# A nanobody against ribosomal protein bL9

Our site features a phenylalanine on a helix, its aromatic ring covered by several nanobody side chains. It belongs to the target, large ribosomal subunit protein bL9 from Spirochaetota.

Here is the target sequence: MKVILNEDVKYLGEEGDIKNVAKGYARNYLFPRNLAVPCNEFTLAHFESRKEEIEAKKAAKRQDAAGLKEKLEALSIKILMPAGPNGKLYGAVTTQTLFDELQKLNFDIERKRIEILGQTVKSTGVHKAIVKLYENTSAEISFTVEAQIAEEKPVKASEKKGRRPRRDEEASDEQILAEENSVTEEAVSEEIQNSESEN

And here is the starting nanobody: QVQLQESGGGLVQAGGSLRLSCAASGTSYKILIMGWYRQAPGKEREFVATINNTGVTAYADSVKGRFTISRDNAKNTVYLQMNSLKPEDTAVYYCAVAIDDENGPAYWGQGTQVTVSS

Computed backbone of the complex, before any changes:
């Protein structure tokens, strides 16, 4: 059925947008929450009369996005990652990594809006990512991946208390990789589910 | 089936005021948006004002600043306060609503006559 949105709805659209949705979705989710109305000649007139107001709200979002783009593009983000002697990272820099760094800098940006340019980041150096903002606005951010090479494990080197002969650097590296993989899998699963619900 | 009962129409001199009311009944559905249209003799029905269930209003340009729409969600009733009335406002005023029905039609009242004499 056709509906008109009363407000911005994540993964569906913006106030005043006309969307074709499943009847059950409209009746059981959108209407009870006052998120939409049925699209007909009567309800359409409500939104057509407010067209200039709605367009002014969208213009304000574009202006905010332009300001946010400038702030993001001015950033110089440094990421410290555990690495081997040859400069290869033990893990990968992911969109979750960038999401966490942006949150530390007080940027509230959804992880799904972050794309790393090129292939998976597994090496040190300067890399680029795109942050998708409102509509056709995007910010290109540069981030520098630096190796955390000073691999002093005081727990293992100084403790000597473990009975297992293999409690050395390899065990620590395996734990680090396990944590990164778990975080990556959780984030990917959440993104996939959200994208599917939009359709 | 939604039933709509308009009231408050009548004859008034130019510059006068009227308050229309429309009560909706006969439904368990949530009323998402309420409003008013009008039809003058020999003209097509035209939009006047609407209000959604969170209080967001919309007005035709010809009535902005003169007409005020409001609603009482507890009574499922919409009101149209019409001030500074003009002879051009003479029409049958129809109440309309949209409900949370998956079929998506608008429901219309029988209309109330408003006549503004010069």
């Amino acid at each position: 059925m056709k509906v008109i949105l009363n407000e911005d709805v994540k993964y569906l659209g913006e106030e005043g947008d006309i969307k074709n949705v499943a009847k059950g979705y409209a009746r059981n989710y959108l209407f009870p929450r006052n998120l939409a109305v049925p699209c007909n000649e009567f309800t359409l007139a409500h939104f057509e009369s407010r067209k200039e107001e709605i367009e002014a709200k969208k213009a304000a979002k574009r202006q905010d996005a332009a300001g946010l783009k400038e702030k993001l593009e001015a950033l110089s983000i440094k990421i410290l990652m555990p690495a081997g002697p040859n400069g290869k990272l033990y893990g990968a820099v992911t969109t979750q990594t960038l999401f966490d760094e942006l949150q530390k800098l007080n940027f509230d940006i959804e992880r799904k809006r972050i794309e790393i340019l090129g292939q998976t980041v597994k090496s040190t150096g300067v890399h680029k990512a795109i942050v998708k903002l409102y509509e056709n606005t995007s910010a290109e951010i540069s981030f520098t991946v630096e190796a955390q090479i000073a691999e002093e494990k005081p727990v293992k080197a100084s403790e000597k208390k473990g009975r297992r002969p293999r409690r050395d650097e390899e065990a620590s590296d395996e734990q680090i990789l396990a944590e990164e993989n778990s975080v990556t899998e959780e984030a990917v699963s959440e993104e996939i589910q959200n994208s599917e619900s939009e359709n | 089936q939604v039933q709509l009962q308009e009231s408050g129409g009548g004859l008034v001199q130019a510059g006068g005021s009227l308050r229309l009311s429309c009560a909706a009944s006969g439904t368990s559905y949530k009323i998402l948006i309420m409003g008013w249209y009008r039809q003058a003799p020999g003209k097509e029905r035209e939009f006047v004002a609407t209000i959604n269930n969170t209080g967001v209003t919309a007005y035709a340009d010809s009535v902005k600043g003169r007409f005020t729409i409001s609603r009482d969600n507890a009574k499922n009733t919409v009101y149209l306060q019409m001030n500074s009335l003009k002879p051009e406002d003479t029409a049958v005023y129809y109440c309309a609503v949209a409900i949370d029905d998956e079929n998506g039609p608008a429901y219309w009242g029988q209309g109330t006559q408003v006549t503004v004499s010069s």

Every structure and outcome we discuss is computed, from predicted complexes assessed at their interface, and none is measured. Numbering is sequential along each chain, not an antibody scheme.

That phenylalanine is the target's F42, and the binder's I33, Y37, T50, A96, A98 and A106 start out around it. Every mutation is in the binder, and each variant is built on the running best and compared with it.

## CDR3 beside the target's K23

We begin with E102D, which is predicted to be advantageous. Both glutamate and aspartate rest against the target's K23, so the contacts do not explain the gain. Perhaps the shorter side chain holds its negative charge more conveniently near this basic patch. D102 goes into the running best.

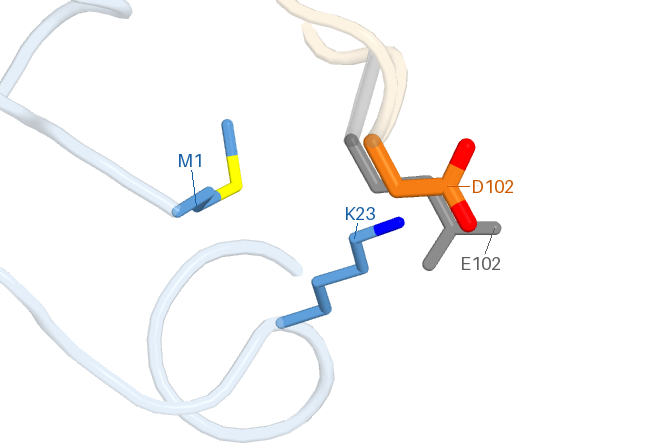
E102D near the target's M1 and K23, with the old side chain gray, the new one orange and target residues blue. The close-ups each come from a single predicted structure, whose polar contacts are dashed; the discussion ignores those that don't recur across predictions.

## CDR2 and CDR1 along the F42 helix

With T57P, the modelled interaction gets much weaker. Either residue only grazes the target's H46 and R50, so we might suspect the backbone. Proline restricts its geometry and removes an amide hydrogen, which could disturb the neighbouring binder residues that grip this helix.

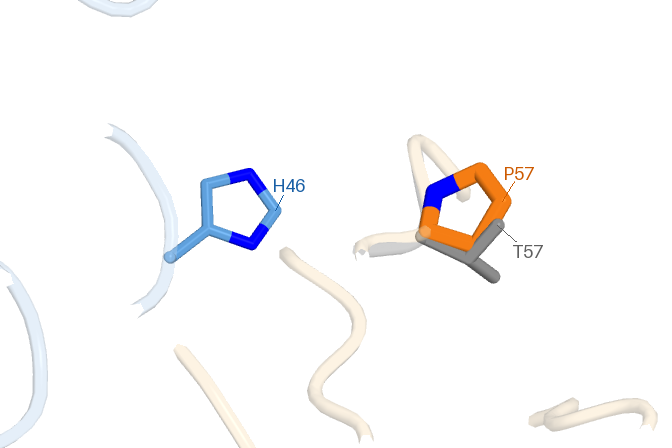
T57P with the target's H46.

I33V is predicted to be very damaging. Isoleucine lies against the target's F42 and H46. Valine, one carbon smaller, keeps F42 and picks up the target's V37, but lets go of H46. The binder's K30 also loses its hydrogen bond to the backbone of the target's P32. Valine seems too short for this space.

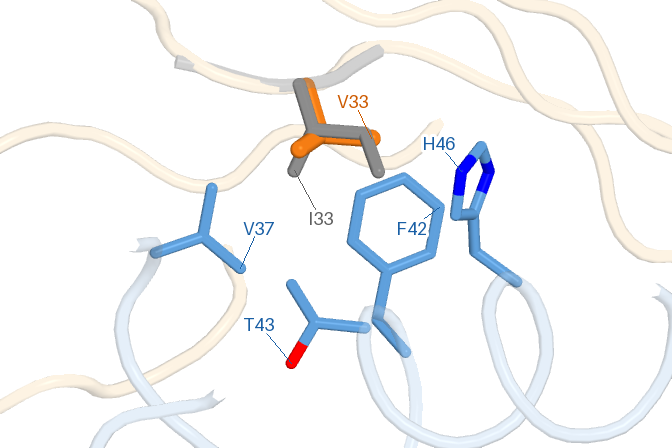
I33V among the target's V37, F42, T43 and H46.

At the same position, I33M makes the modelled interaction stronger. Methionine keeps the target's F42 and H46 and adds V37 and T43. A long, flexible, nonpolar side chain plausibly fills the space between strand and helix more completely. The running best now carries M33 and D102.

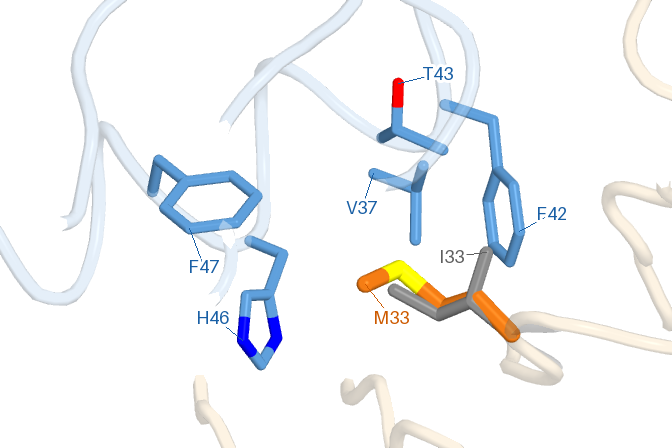
I33M among the target's V37, F42, T43, H46 and F47.

## The rim of the interface

P105I is predicted to be harmless, with no real gain. Proline and isoleucine both just brush the target's N40, so the new hydrophobic branch has little to bury itself against. We keep the proline.

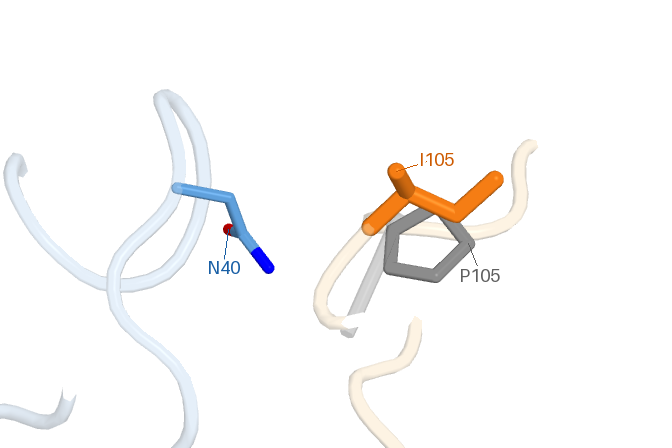
P105I beside the target's N40.

N52T, in CDR2, leaves the modelled interaction about where it was. One small polar residue replaces another, and each makes only glancing contact with the target's N6 and H46. N52 stays.

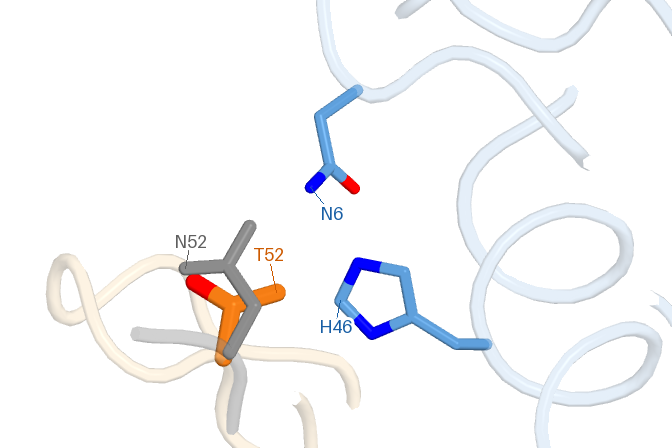
N52T with the target's N6 and H46.

Back in CDR3, I99L is predicted to be tolerated, without improving on the running best. Both isomers sit at the fringe of the target's P38, probably too far away for their branching to matter.

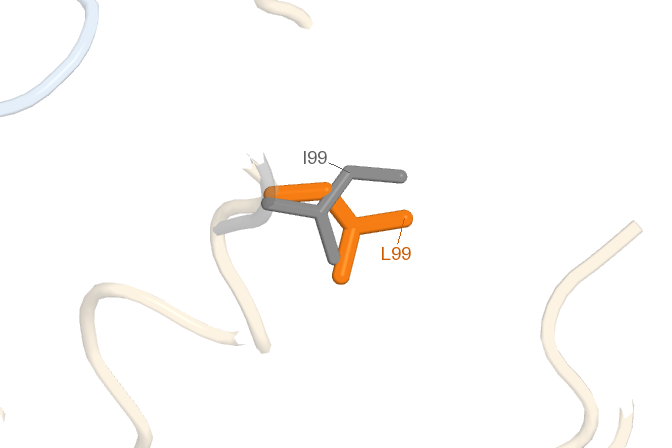
I99L, with no target residue close enough to be drawn.

For N103T, the prediction is again essentially unchanged. Asparagine has no consistent partner, while threonine skims the target's M1, which the binder's D102 now touches too. These peripheral contacts appear to add little, and the mutation is not kept.

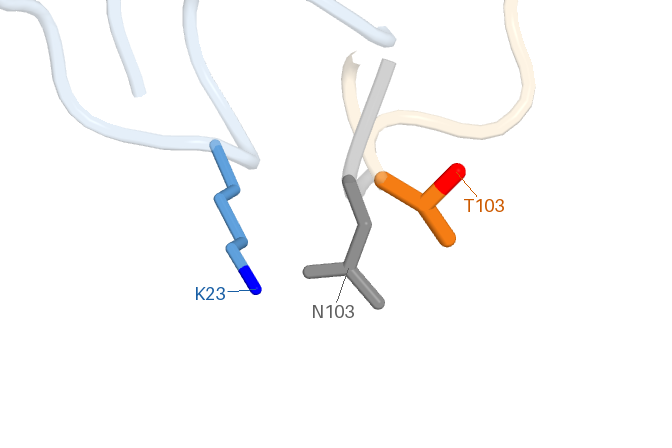
N103T with the target's K23.

## Around the target's F42, N34 and H46

A96D is predicted to be severely harmful. Alanine sits directly against the target's F42, and with aspartate the nanobody cannot be placed reliably, so there are no new contacts to read. The likely cost is burying a charged group, stripped of its water, against a nonpolar ring.

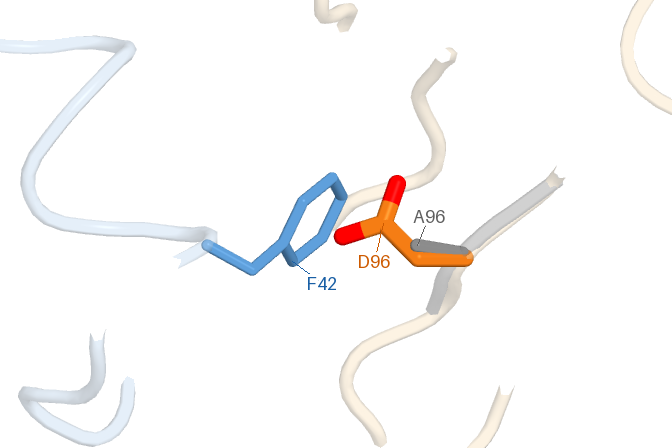
A96D, with the variant laid onto the earlier design's pose, beside the target's F42.

N53R is predicted to be tolerated, but brings no advantage. Asparagine both touches and hydrogen-bonds to the target's N34, whereas arginine keeps only the touch. That hydrogen bond therefore looks dispensable. The running best retains N53.

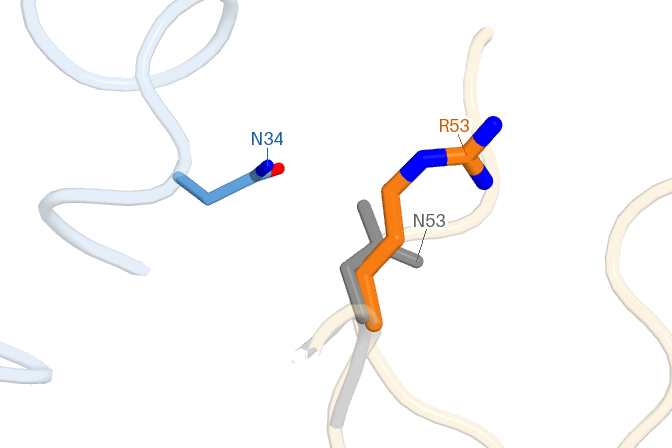
N53R beside the target's N34.

T50V weakens the modelled interaction sharply. Threonine nestles against the target's F42 and H46 and hydrogen-bonds to the histidine; the valine variant has no dependable binding position. Valine is nearly the same shape, with a methyl in place of the hydroxyl, so the lost hydrogen bond is the natural suspect.

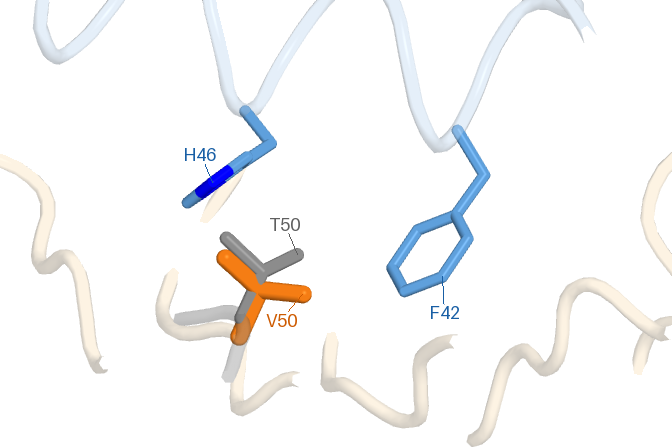
T50V with the target's F42 and H46.

## The two ends of the site

D102G is predicted to be harmless. In the current running best, the aspartate touches the target's K23 and also forms a salt bridge with R27. Glycine gives these up and only grazes the target's M1, K23 and R27, but the binder's D100 gains a backbone hydrogen bond to R27, which may compensate. Since glycine does about as well, the earlier gain need not have come from charge. We stay with D102.

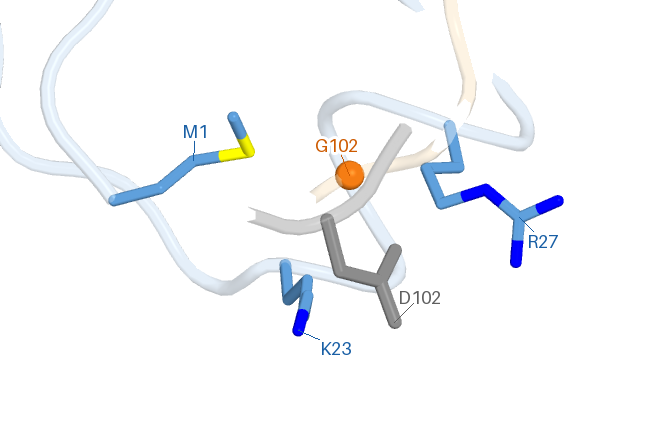
D102G near the target's M1, K23 and R27.

At the opposite end, Y59G makes little difference to the prediction. The hydrogen bond to the target's S49 comes from the binder's backbone, so glycine makes it just as tyrosine does. The ring seems to offer this interface little, although it may matter to the nanobody's own stability. Y59 remains.

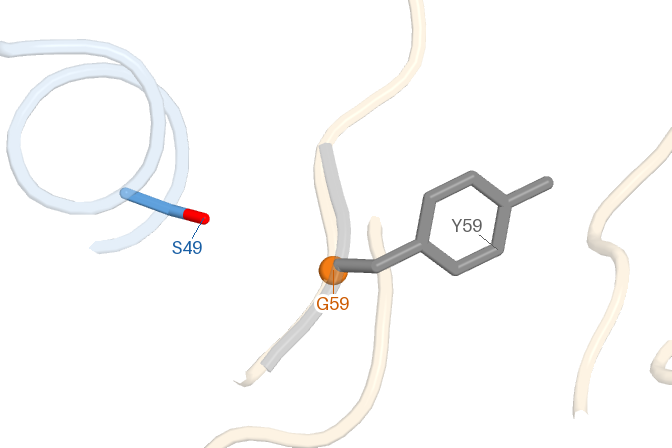
Y59G beside the target's S49.

P105E is predicted to be tolerated, with nothing gained. Glutamate, like proline and isoleucine, hardly reaches the target's N40. A position this indifferent to shape and charge is probably exposed to solvent, and the running best is unchanged.

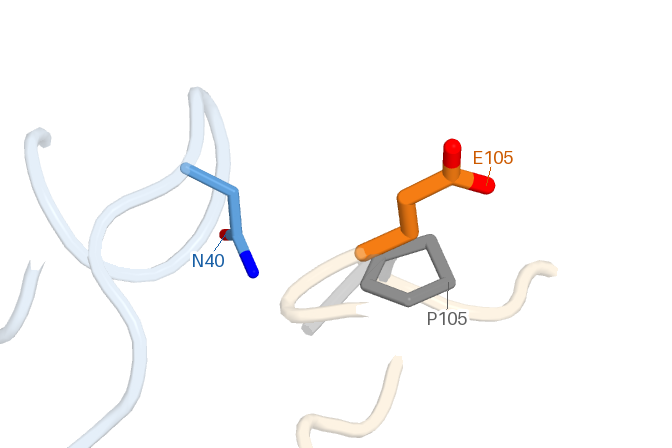
P105E beside the target's N40.

## The helix face

A58D is predicted to be strongly damaging. Alanine fits against the target's H46 and R50. Aspartate still touches H46, adds a hydrogen bond to it and forms a salt bridge with R50, all of which sounds attractive.

But look at the rest of the binder. Its Y37 and F47 make new contacts along the helix, while its K30 loses the hydrogen bonds to the target's P32 and N34, and its L32 leaves the target's V37. The nanobody appears to shift to accommodate the aspartate, giving up much of its CDR1 hold.

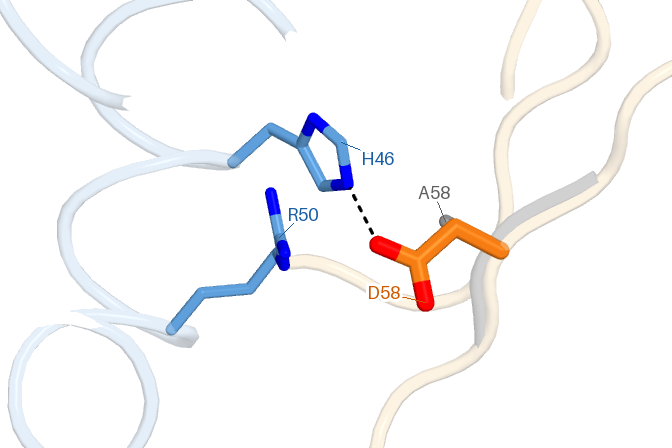
A58D, with the old binder laid onto the new pose, beside the target's H46 and R50.

With M33L, the modelled interaction holds roughly steady. Leucine keeps the target's F42, T43 and H46 but loses V37. Recall that valine touches V37 and fares badly, so reaching T43 and H46 appears to matter more. Methionine stays in place.

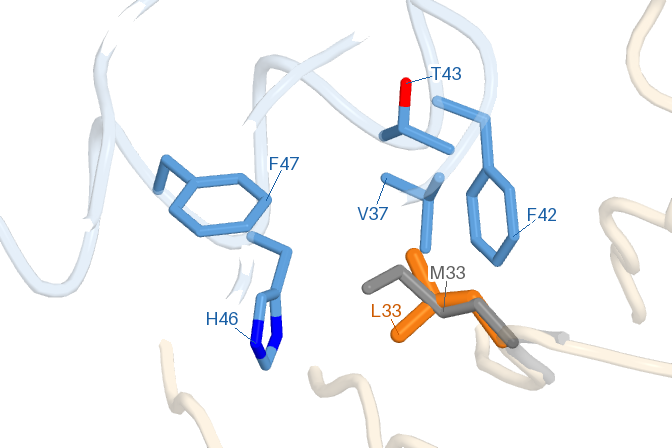
M33L among the target's V37, F42, T43, H46 and F47.

G35Y is predicted to be very harmful. Glycine lies just within reach of the target's F42, and with tyrosine no trustworthy complex emerges. The missing side chain probably leaves room for the target's ring, and a bulky replacement would crowd it out.

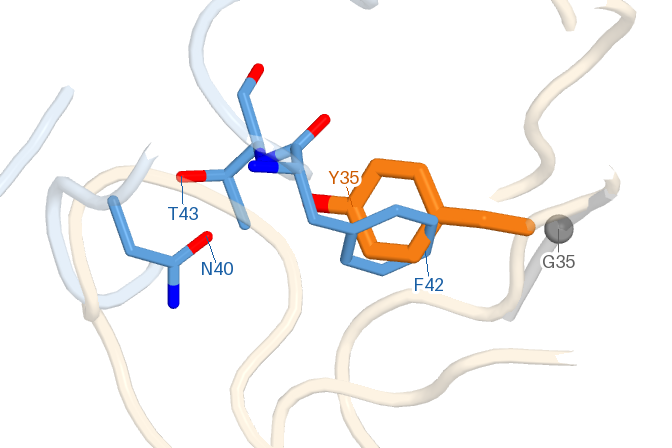
G35Y, with the variant laid onto the earlier design's pose, near the target's N40, F42 and T43.

## What this target asks of a binder

The best design overall is I33M + E102D. It is predicted to be advantageous relative to the start, with moderate confidence in the modelled interface.

Here is its sequence: QVQLQESGGGLVQAGGSLRLSCAASGTSYKILMMGWYRQAPGKEREFVATINNTGVTAYADSVKGRFTISRDNAKNTVYLQMNSLKPEDTAVYYCAVAIDDDNGPAYWGQGTQVTVSS

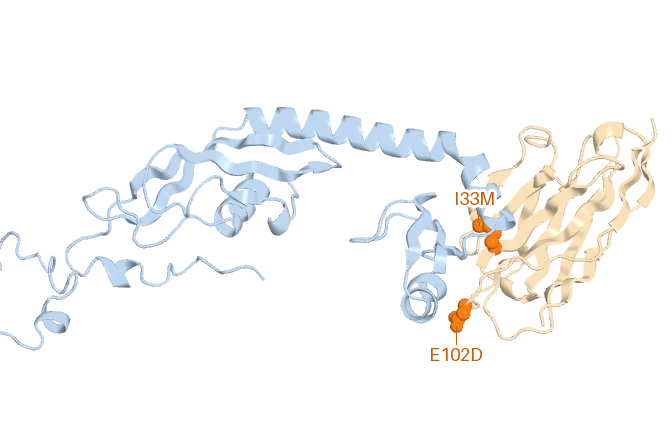
The whole final complex, with the target pale blue, the binder pale orange and side chains that differ from the start as orange spheres.

The predictions favor a snug, mostly nonpolar pocket for the target's F42. In the binder, that means methionine or leucine at 33, reaching the target's T43 and H46, with glycine at 35 and alanine at 96 leaving room. They also favor threonine at binder position 50, hydrogen-bonded to the target's H46, and alanine at 58.

The binder's K30 and L32 are never mutated here, but their hold on the target's P32, N34 and V37 looks worth preserving. At binder position 102, aspartate is favored over glutamate, and glycine serves about as well as aspartate. Binder positions 52, 53, 59, 99, 103 and 105 accept the substitutions tried, without benefit.

The predictions argue against bulk at binder position 35, charge at 96, valine at 33 or 50, proline at 57, and aspartate at 58, where a new salt bridge comes with lost contacts elsewhere.